# Shaping a minibinder for a YbaB/EbfC protein

A tyrosine, the only one at the site, sits on a short helix between a strand of alternating leucines and acidic residues and a longer, largely hydrophobic helix. This surface belongs to our target, a YbaB/EbfC DNA-binding family protein from Amycolatopsis.

Target sequence: MDGQIQYREFASALRGFRKTLTGIEATADSPGGLVRATTDAHGRLLELELDRRIYRATDSRALAATIAMTVHAAAEAARAEIERIAGELFSR

The starting minibinder, 93 residues long: MSRKRRVLRFRFESEDGPPAPEALWRRIARALRDLPLSDEEKDGVASLILYLASGVYDPEELEEAFDRAVRRKERREPFPPGVRITAEIVEED

Computed backbone of the complex, before any changes:
């Protein structure tokens, strides 16, 4: 009896965890605010904002690097949030 | 004079029946058309953004992917099904 109750509670917690994962978004800004990126828990880009200062950009490699780094930082932040939530859920 | 911050914003949304990857790339490239960069450089930035939007990327390969896109002008990047891109200029206070 207790095992079935614990299983149902564990399964419910896993479903809640999976639903929470689908809602996780993280946002990062580049230094100076030229680029802002938002990703989901899988690191997929959901939103990218480029400040109007891009219209003065003369170095495409610097712009590309800033975009890539900012997206990566958002993905890392989303991953860190997942790890925090998982640690809280499964340490109890 | 303007107090509002203007941004170019891309949103990547899941939808049924995704457009072809070339159509997505073209929409991104059009949004970048006024950058003071060569056509090759704008094409490369558009390809990078499309690649990042795929959700399947290796951070160590991003610089090479950008250089490859600029040199080759290829627009066939992997893209998850059911994704739509919108791009707009937005003013924020």
């Amino acid at each position: 009896m207790d095992g079935q109750i614990q299983y149902r509670e564990f399964a419910s917690a896993l479903r809640g965890f999976r639903k929470t994962l689908t809602g996780i978004e993280a946002t990062a800004d580049s230094p100076g605010g030229l680029v802002r990126a938002t990703t989901d828990a899988h690191g997929r880009l959901l939103e990218l904002e480029l400040d109007r200062r891009i219209y003065r950009a003369t170095d495409s490699r610097a712009l590309a690097a800033t975009i890539a780094m900012t997206v990566h930082a958002a993905a890392e932040a989303a991953r860190a949030e997942i790890e925090r939530i998982a640690g809280e859920l499964f340490s109890r | 004079m303007s107090r509002k911050r203007r941004v170019l914003r891309f949103r990547f949304e899941s939808e049924d029946g995704p457009p072809a990857p070339e159509a997505l790339w073209r929409r991104i490239a059009r949004a970048l058309r006024d950058l003071p960069l060569s056509d090759e450089e704008k094409d490369g930035v558009a390809s990078l953004i499309l690649y990042l939007a795929s959700g399947v990327y290796d951070p160590e390969e991003l610089e090479e992917a950008f250089d490859r896109a600029v040199r080759r002008k290829e627009r066939r990047e992997p893209f998850p099904p059911g994704v739509r891109i919108t791009a707009e200029i937005v003013e924020e206070d």

The binder's first strand pairs with the target's strand, a loop covers the tyrosine (target Y55), and the binder's second and third helices lie against the target's long helix. Each design mutates the working design, meaning the best so far, and is compared with it. Every structure and every verdict on binding here is computed, and none is measured.

## 1. Y57K

What happens when a tyrosine in a binder loop becomes lysine? Y57K is expected to reduce affinity.

Y57 only grazes target G43, V71, H72 and A75. K57 makes a backbone hydrogen bond to target H72, but binder L62 loses its packing against target A68. The new bond apparently does not repay the loss of the ring and of that nearby contact. We keep the tyrosine.

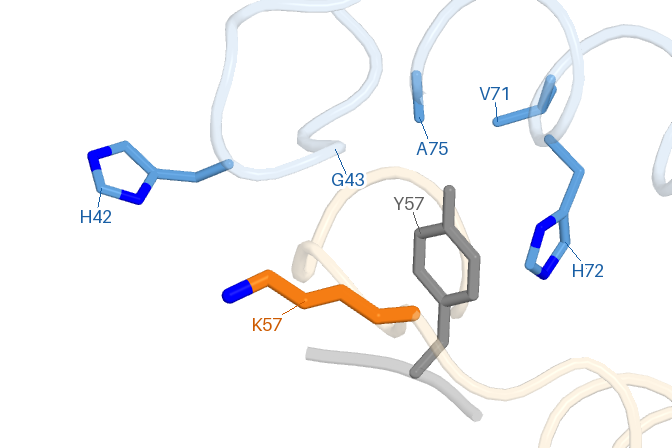
Y57K beside target H42, G43, V71, H72 and A75, with the old side chain gray, the new one orange and the target's residues blue. Each close-up shows one of several predicted models, with close polar atoms joined by dashes; the text follows the consensus of the predictions, so the two can differ.

## 2. D34I + F66W

Suppose we make a loop residue hydrophobic and enlarge a ring on the third helix? D34I + F66W is predicted to be strongly deleterious.

Binder D34 packs against target Y55, and F66 against target S60, R61 and A64. With both mutated, no reliable complex emerges. Tryptophan may be too bulky, or the loop may need its aspartate; the pair cannot tell us which. Neither is kept.

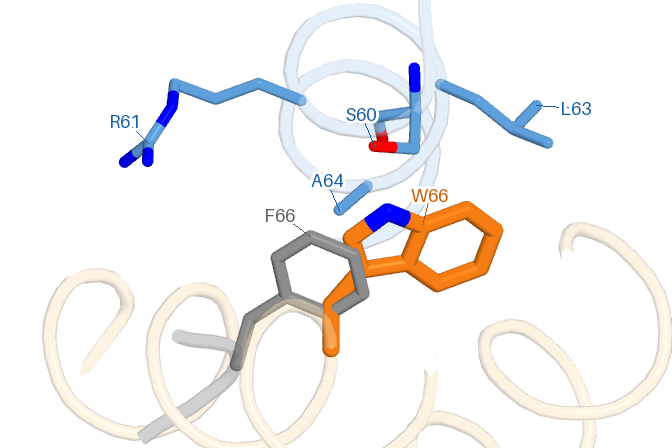
F66W with target S60, R61, L63 and A64.

## 3. V7I

How much can one extra carbon on the binder's first strand matter? V7I is expected to be a much weaker binder.

V7 rests against target E49, whereas the isoleucine design cannot be placed with confidence. Both side chains are beta-branched and suit strands, so the fit may simply be tight, though the contacts do not explain so large an effect. Valine stays.

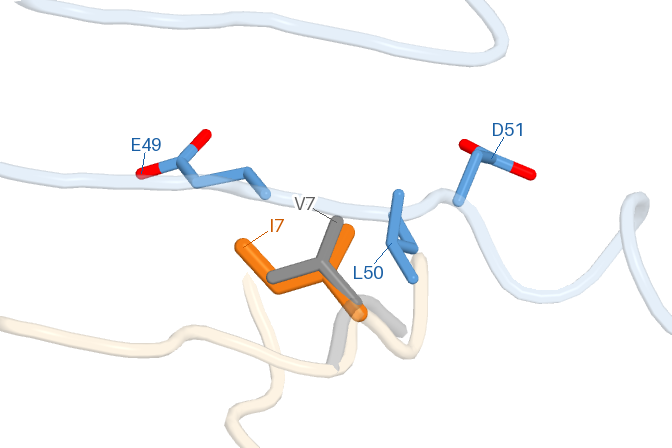
V7I with target E49, L50 and D51.

## 4. F10M

Can methionine stand in for phenylalanine on the same strand? F10M is far inferior by the score.

F10 both packs against target L48 and hydrogen-bonds to it, backbone to backbone. With methionine the binding mode becomes uncertain. A broad, rigid ring probably supports this strand pairing better than a flexible chain, and we retain F10.

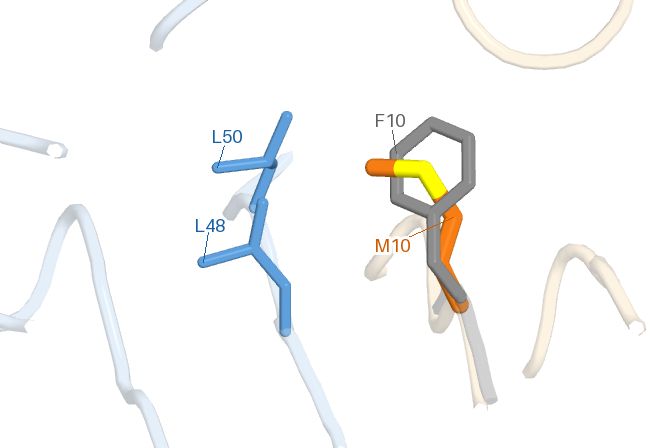
F10M with target L48 and L50.

## 5. P59I

What if the proline just before the binder's third helix becomes isoleucine? We expect P59I to reduce affinity sharply.

P59 lies against target H72, and the mutant yields no dependable arrangement. Isoleucine offers hydrophobic surface but lacks proline's restraint on the backbone, which may be what holds this loop in shape. The proline remains.

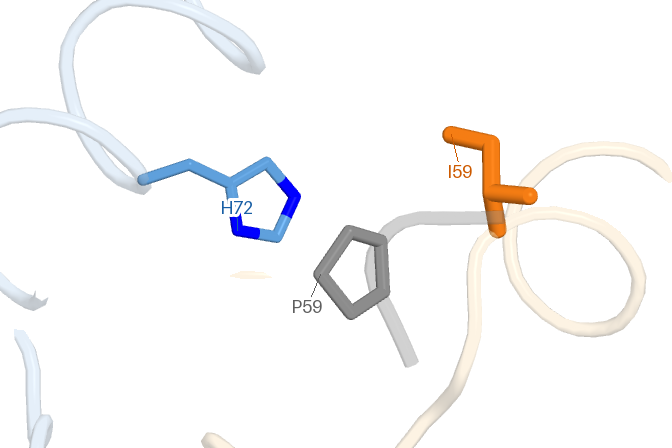
P59I with target H72.

## 6. E41L

How does leucine fare in place of a glutamate on the binder's second helix? The prediction for E41L is strongly deleterious.

E41 packs against target S60 and hydrogen-bonds to it. Leucine's side chain cannot make that bond, and the model no longer docks the binder convincingly. This suggests that the serine needs a polar partner, so E41 stays.

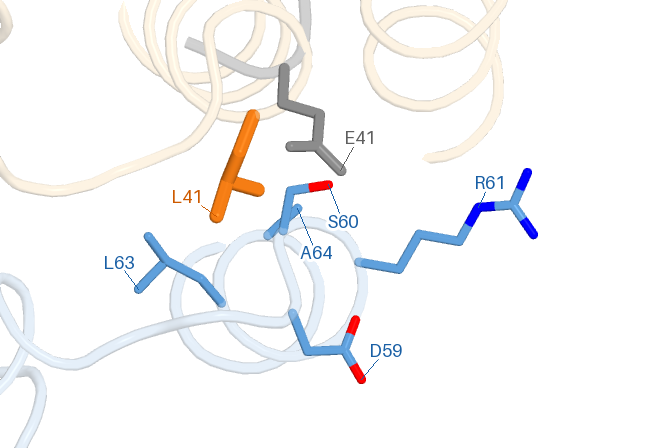
E41L, laid onto the earlier design's pose, with target D59, S60, R61, L63 and A64.

## 7. V45L

One turn along that helix, what does exchanging valine for leucine do? V45L is expected to enhance affinity.

V45 scarcely reaches target I67, while the longer leucine packs against target A64. It plausibly fills spare room beside that small residue, and leucine also favors helices more than valine does. V45L joins the working design.

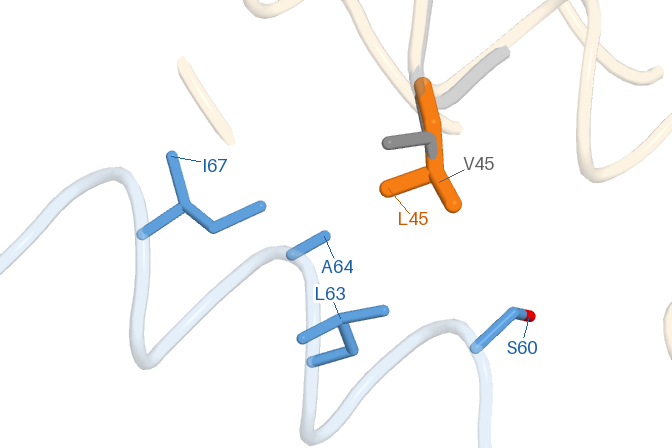
V45L with target S60, L63, A64 and I67.

## 8. R5S + I49W

What follows from shortening a strand residue while enlarging one on the second helix? R5S + I49W is expected to be a far weaker binder.

Binder R5 forms a salt bridge with target E49, although it also lies near the like-charged target R36. Binder I49 packs against target L48. The double mutant has no trustworthy pose. Either the lost charge or crowding by tryptophan could be responsible, and both mutations are dropped.

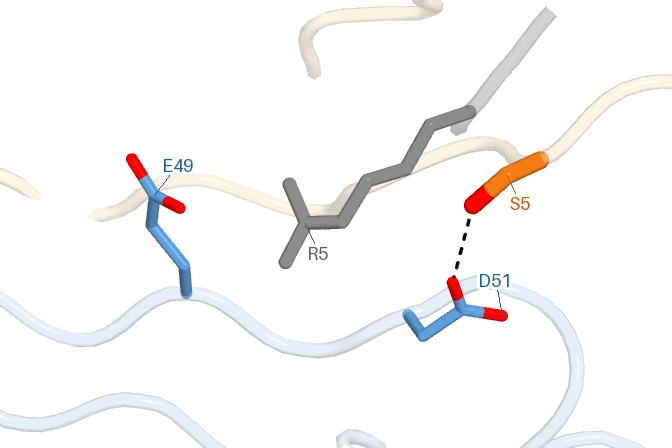
R5S with target E49 and D51.

## 9. F66Y + E92R

Now add a hydroxyl on the third helix and reverse a charge on the second strand: what results? F66Y + E92R is superior by the score.

Y66 preserves the packing against target S60, R61 and A64 and adds a hydrogen bond to S60. Binder E92 sits near the like-charged target E49; R92 instead forms a salt bridge with it and packs against both E49 and target R36, despite sharing the latter's charge.

Nearby, binder V7 gains packing with target L50 and D51, while binder R5 gives up its bridge to E49 and approaches the positive target R53. Both mutations make chemical sense, but neither can take the credit alone. Both enter the working design.

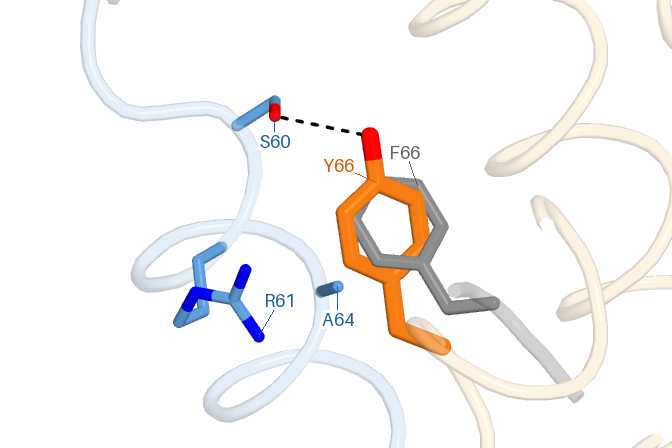
F66Y with target S60, R61 and A64.

## 10. L8F

What does a ring do in place of the first strand's leucine? L8F is expected to reduce affinity greatly.

The backbone hydrogen bond to target L50 survives, but the side chain trades target I54 for Y55. Binder F10 gains packing with target L50. Meanwhile binder D34 loses target Y55, binder P36 loses target R56, and the backbone bond from binder A53 to target L45 disappears. The ring seems to intrude where the binder's loop meets the tyrosine. We keep L8.

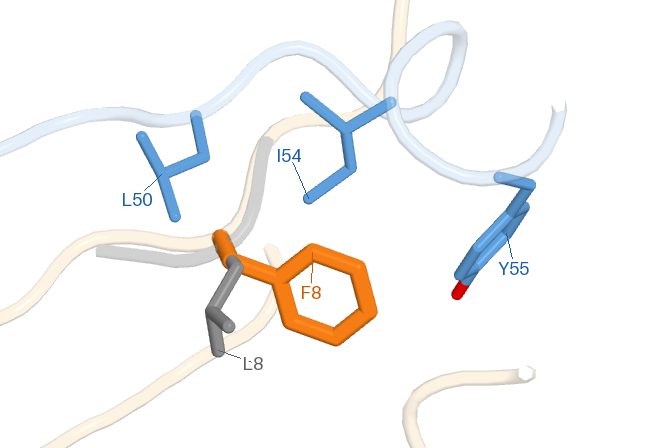
L8F with target L50, I54 and Y55.

## 11. L45Q

Could binder position 45 take a polar side chain of similar length? L45Q is much inferior by the score.

Leucine packs against target A64, but glutamine finds no lasting contact and the pose shifts. Binder R6, L8 and D34 lose their packing with target R52, I54 and Y55, respectively, leaving R6 near a like charge in R52. Taken with valine, this implies that the position needs both reach and hydrophobicity. Leucine stays.

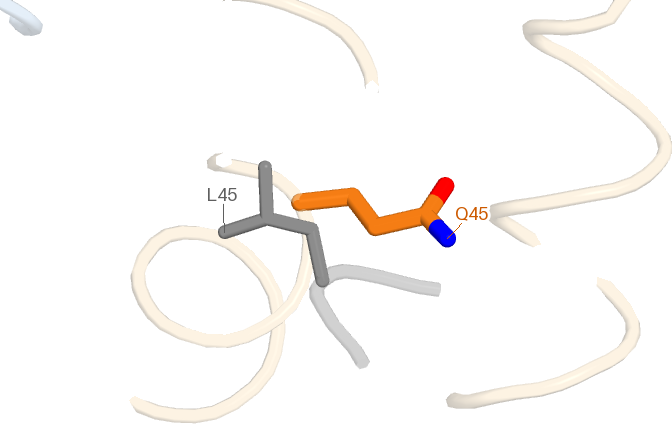
L45Q, with the old binder laid onto the new pose and no target residue close enough to draw.

## 12. S54A

What comes of removing a hydroxyl at the end of the binder's second helix? S54A is predicted to be neutral.

S54 merely brushes target R44, and alanine has no consistent partner. Binder L45 and L48 gain packing with target L63 and I67, and binder Y57 moves its hydrogen bond from target H72 to the backbone of target G43. The bond from binder A53 to target L45 goes, as does the packing of binder P59 on H72. These changes appear to balance, and the working design is unchanged.

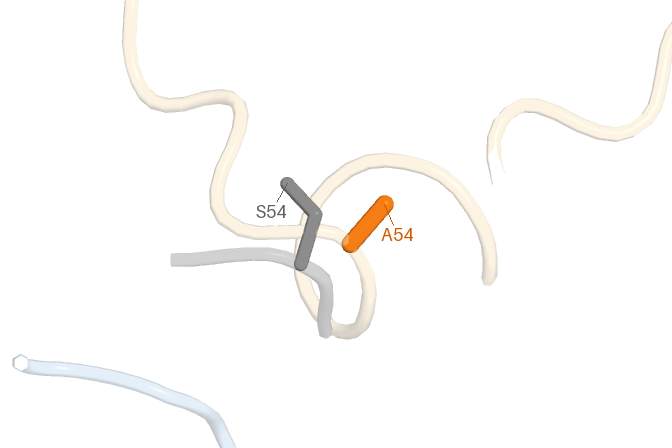
S54A, with no target residue near enough to be shown.

## 13. Y66N

Can a small polar residue do the job of the third helix's tyrosine? Y66N is expected to be a weaker binder.

Asparagine keeps the packing against target A64 but loses S60 and R61, including the hydrogen bond. Binder L45 picks up target L63, while binder A53 and Y57 lose their bonds to target L45 and H72. Polarity alone seems insufficient without a ring to span the patch. Y66 is retained.

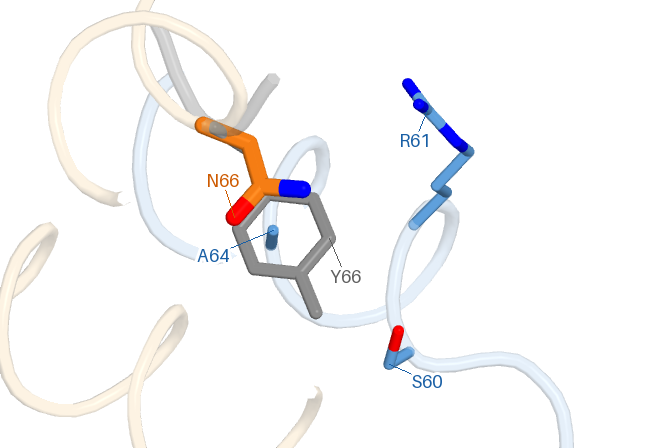
Y66N with target S60, R61 and A64.

## 14. R6Y

What if an arginine early in the binder's first strand becomes tyrosine? By the score, R6Y is about level with the working design.

Both residues pack against target R52 and make the same backbone hydrogen bond to it. The bond between binder A53 and target L45 is lost without evident cost. Position 6 probably contributes through its backbone and general packing more than its charge. We continue with arginine.

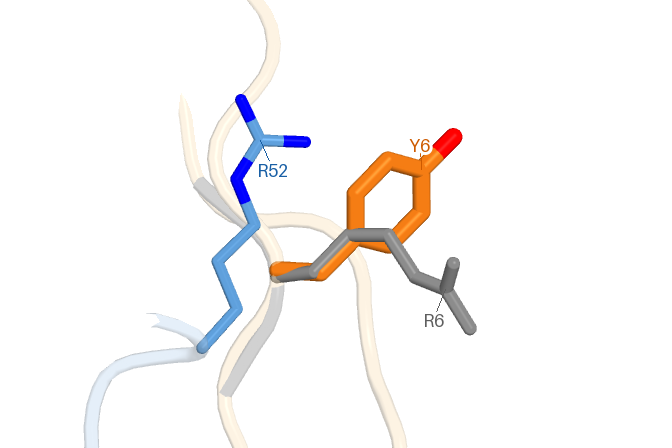
R6Y with target R52.

## 15. R27I

How does isoleucine compare with arginine on the binder's first helix? R27I is predicted to be beneficial.

Neither side chain holds a steady contact with the target, so the interface does not explain the gain. An effect on the binder's own fold is possible but unproven. R27I is carried forward.

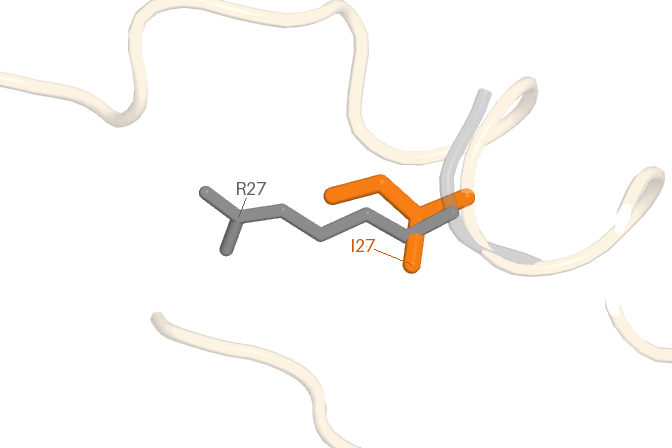
R27I, with no target residue within drawing range.

## 16. G55H

What happens when the glycine after the binder's second helix becomes histidine? G55H is expected to cause a large reduction in affinity.

G55 lightly touches target H42, G43 and R44, and the histidine design finds no convincing placement. Glycine permits backbone angles that other residues resist and takes little room; either property may matter here. The glycine stays.

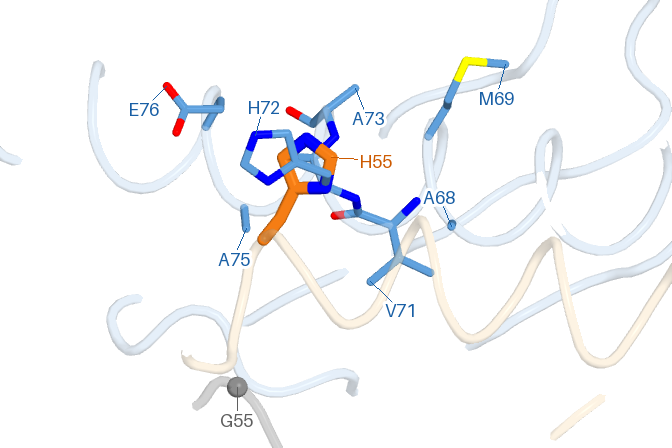
G55H, laid onto the earlier design's pose, with target residues including A68, V71, H72 and A75.

## What the target wants

The best design is design 15, carrying R27I + V45L + F66Y + E92R. It is far superior to the start by the score, and its interface is predicted with confidence.

Final sequence: MSRKRRVLRFRFESEDGPPAPEALWRIIARALRDLPLSDEEKDGLASLILYLASGVYDPEELEEAYDRAVRRKERREPFPPGVRITAEIVERD

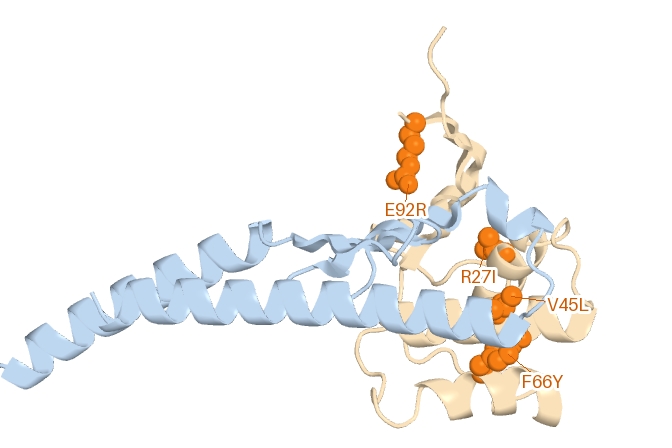
The final complex, with the target pale blue, the binder pale orange and the side chains that differ from the start as orange spheres.

The predictions favor a paired strand, with binder positions 6, 8, 10 and 12 making backbone bonds to target R52, L50, L48 and L46. They prefer valine at 7, leucine at 8 and phenylalanine at 10, while 6 accepts arginine or tyrosine. Binder R5, R9, R11 and R92 meet the target's acidic E47, E49 and D51, although none of these four is tested alone.

Binder residues 34 to 36 cover target Y55. Along the target's long helix, the models favor a hydrogen-bonding glutamate at binder position 41, a hydrophobic leucine at 45 and tyrosine over asparagine at 66, all gathered around target S60 and A64. Binder L48, I49 and L52 extend the hydrophobic face, and binder D67 pairs with target R61. Near target H42 and H72, the binder's loop does best with G55, Y57 and P59. Away from the interface, isoleucine is preferred to arginine at 27.

The predictions argue against extra bulk at binder positions 7 and 8, loss of the rings at 10, 57 and 66, a hydrophobic residue at 41, a polar one at 45, and replacement of the loop's glycine or proline.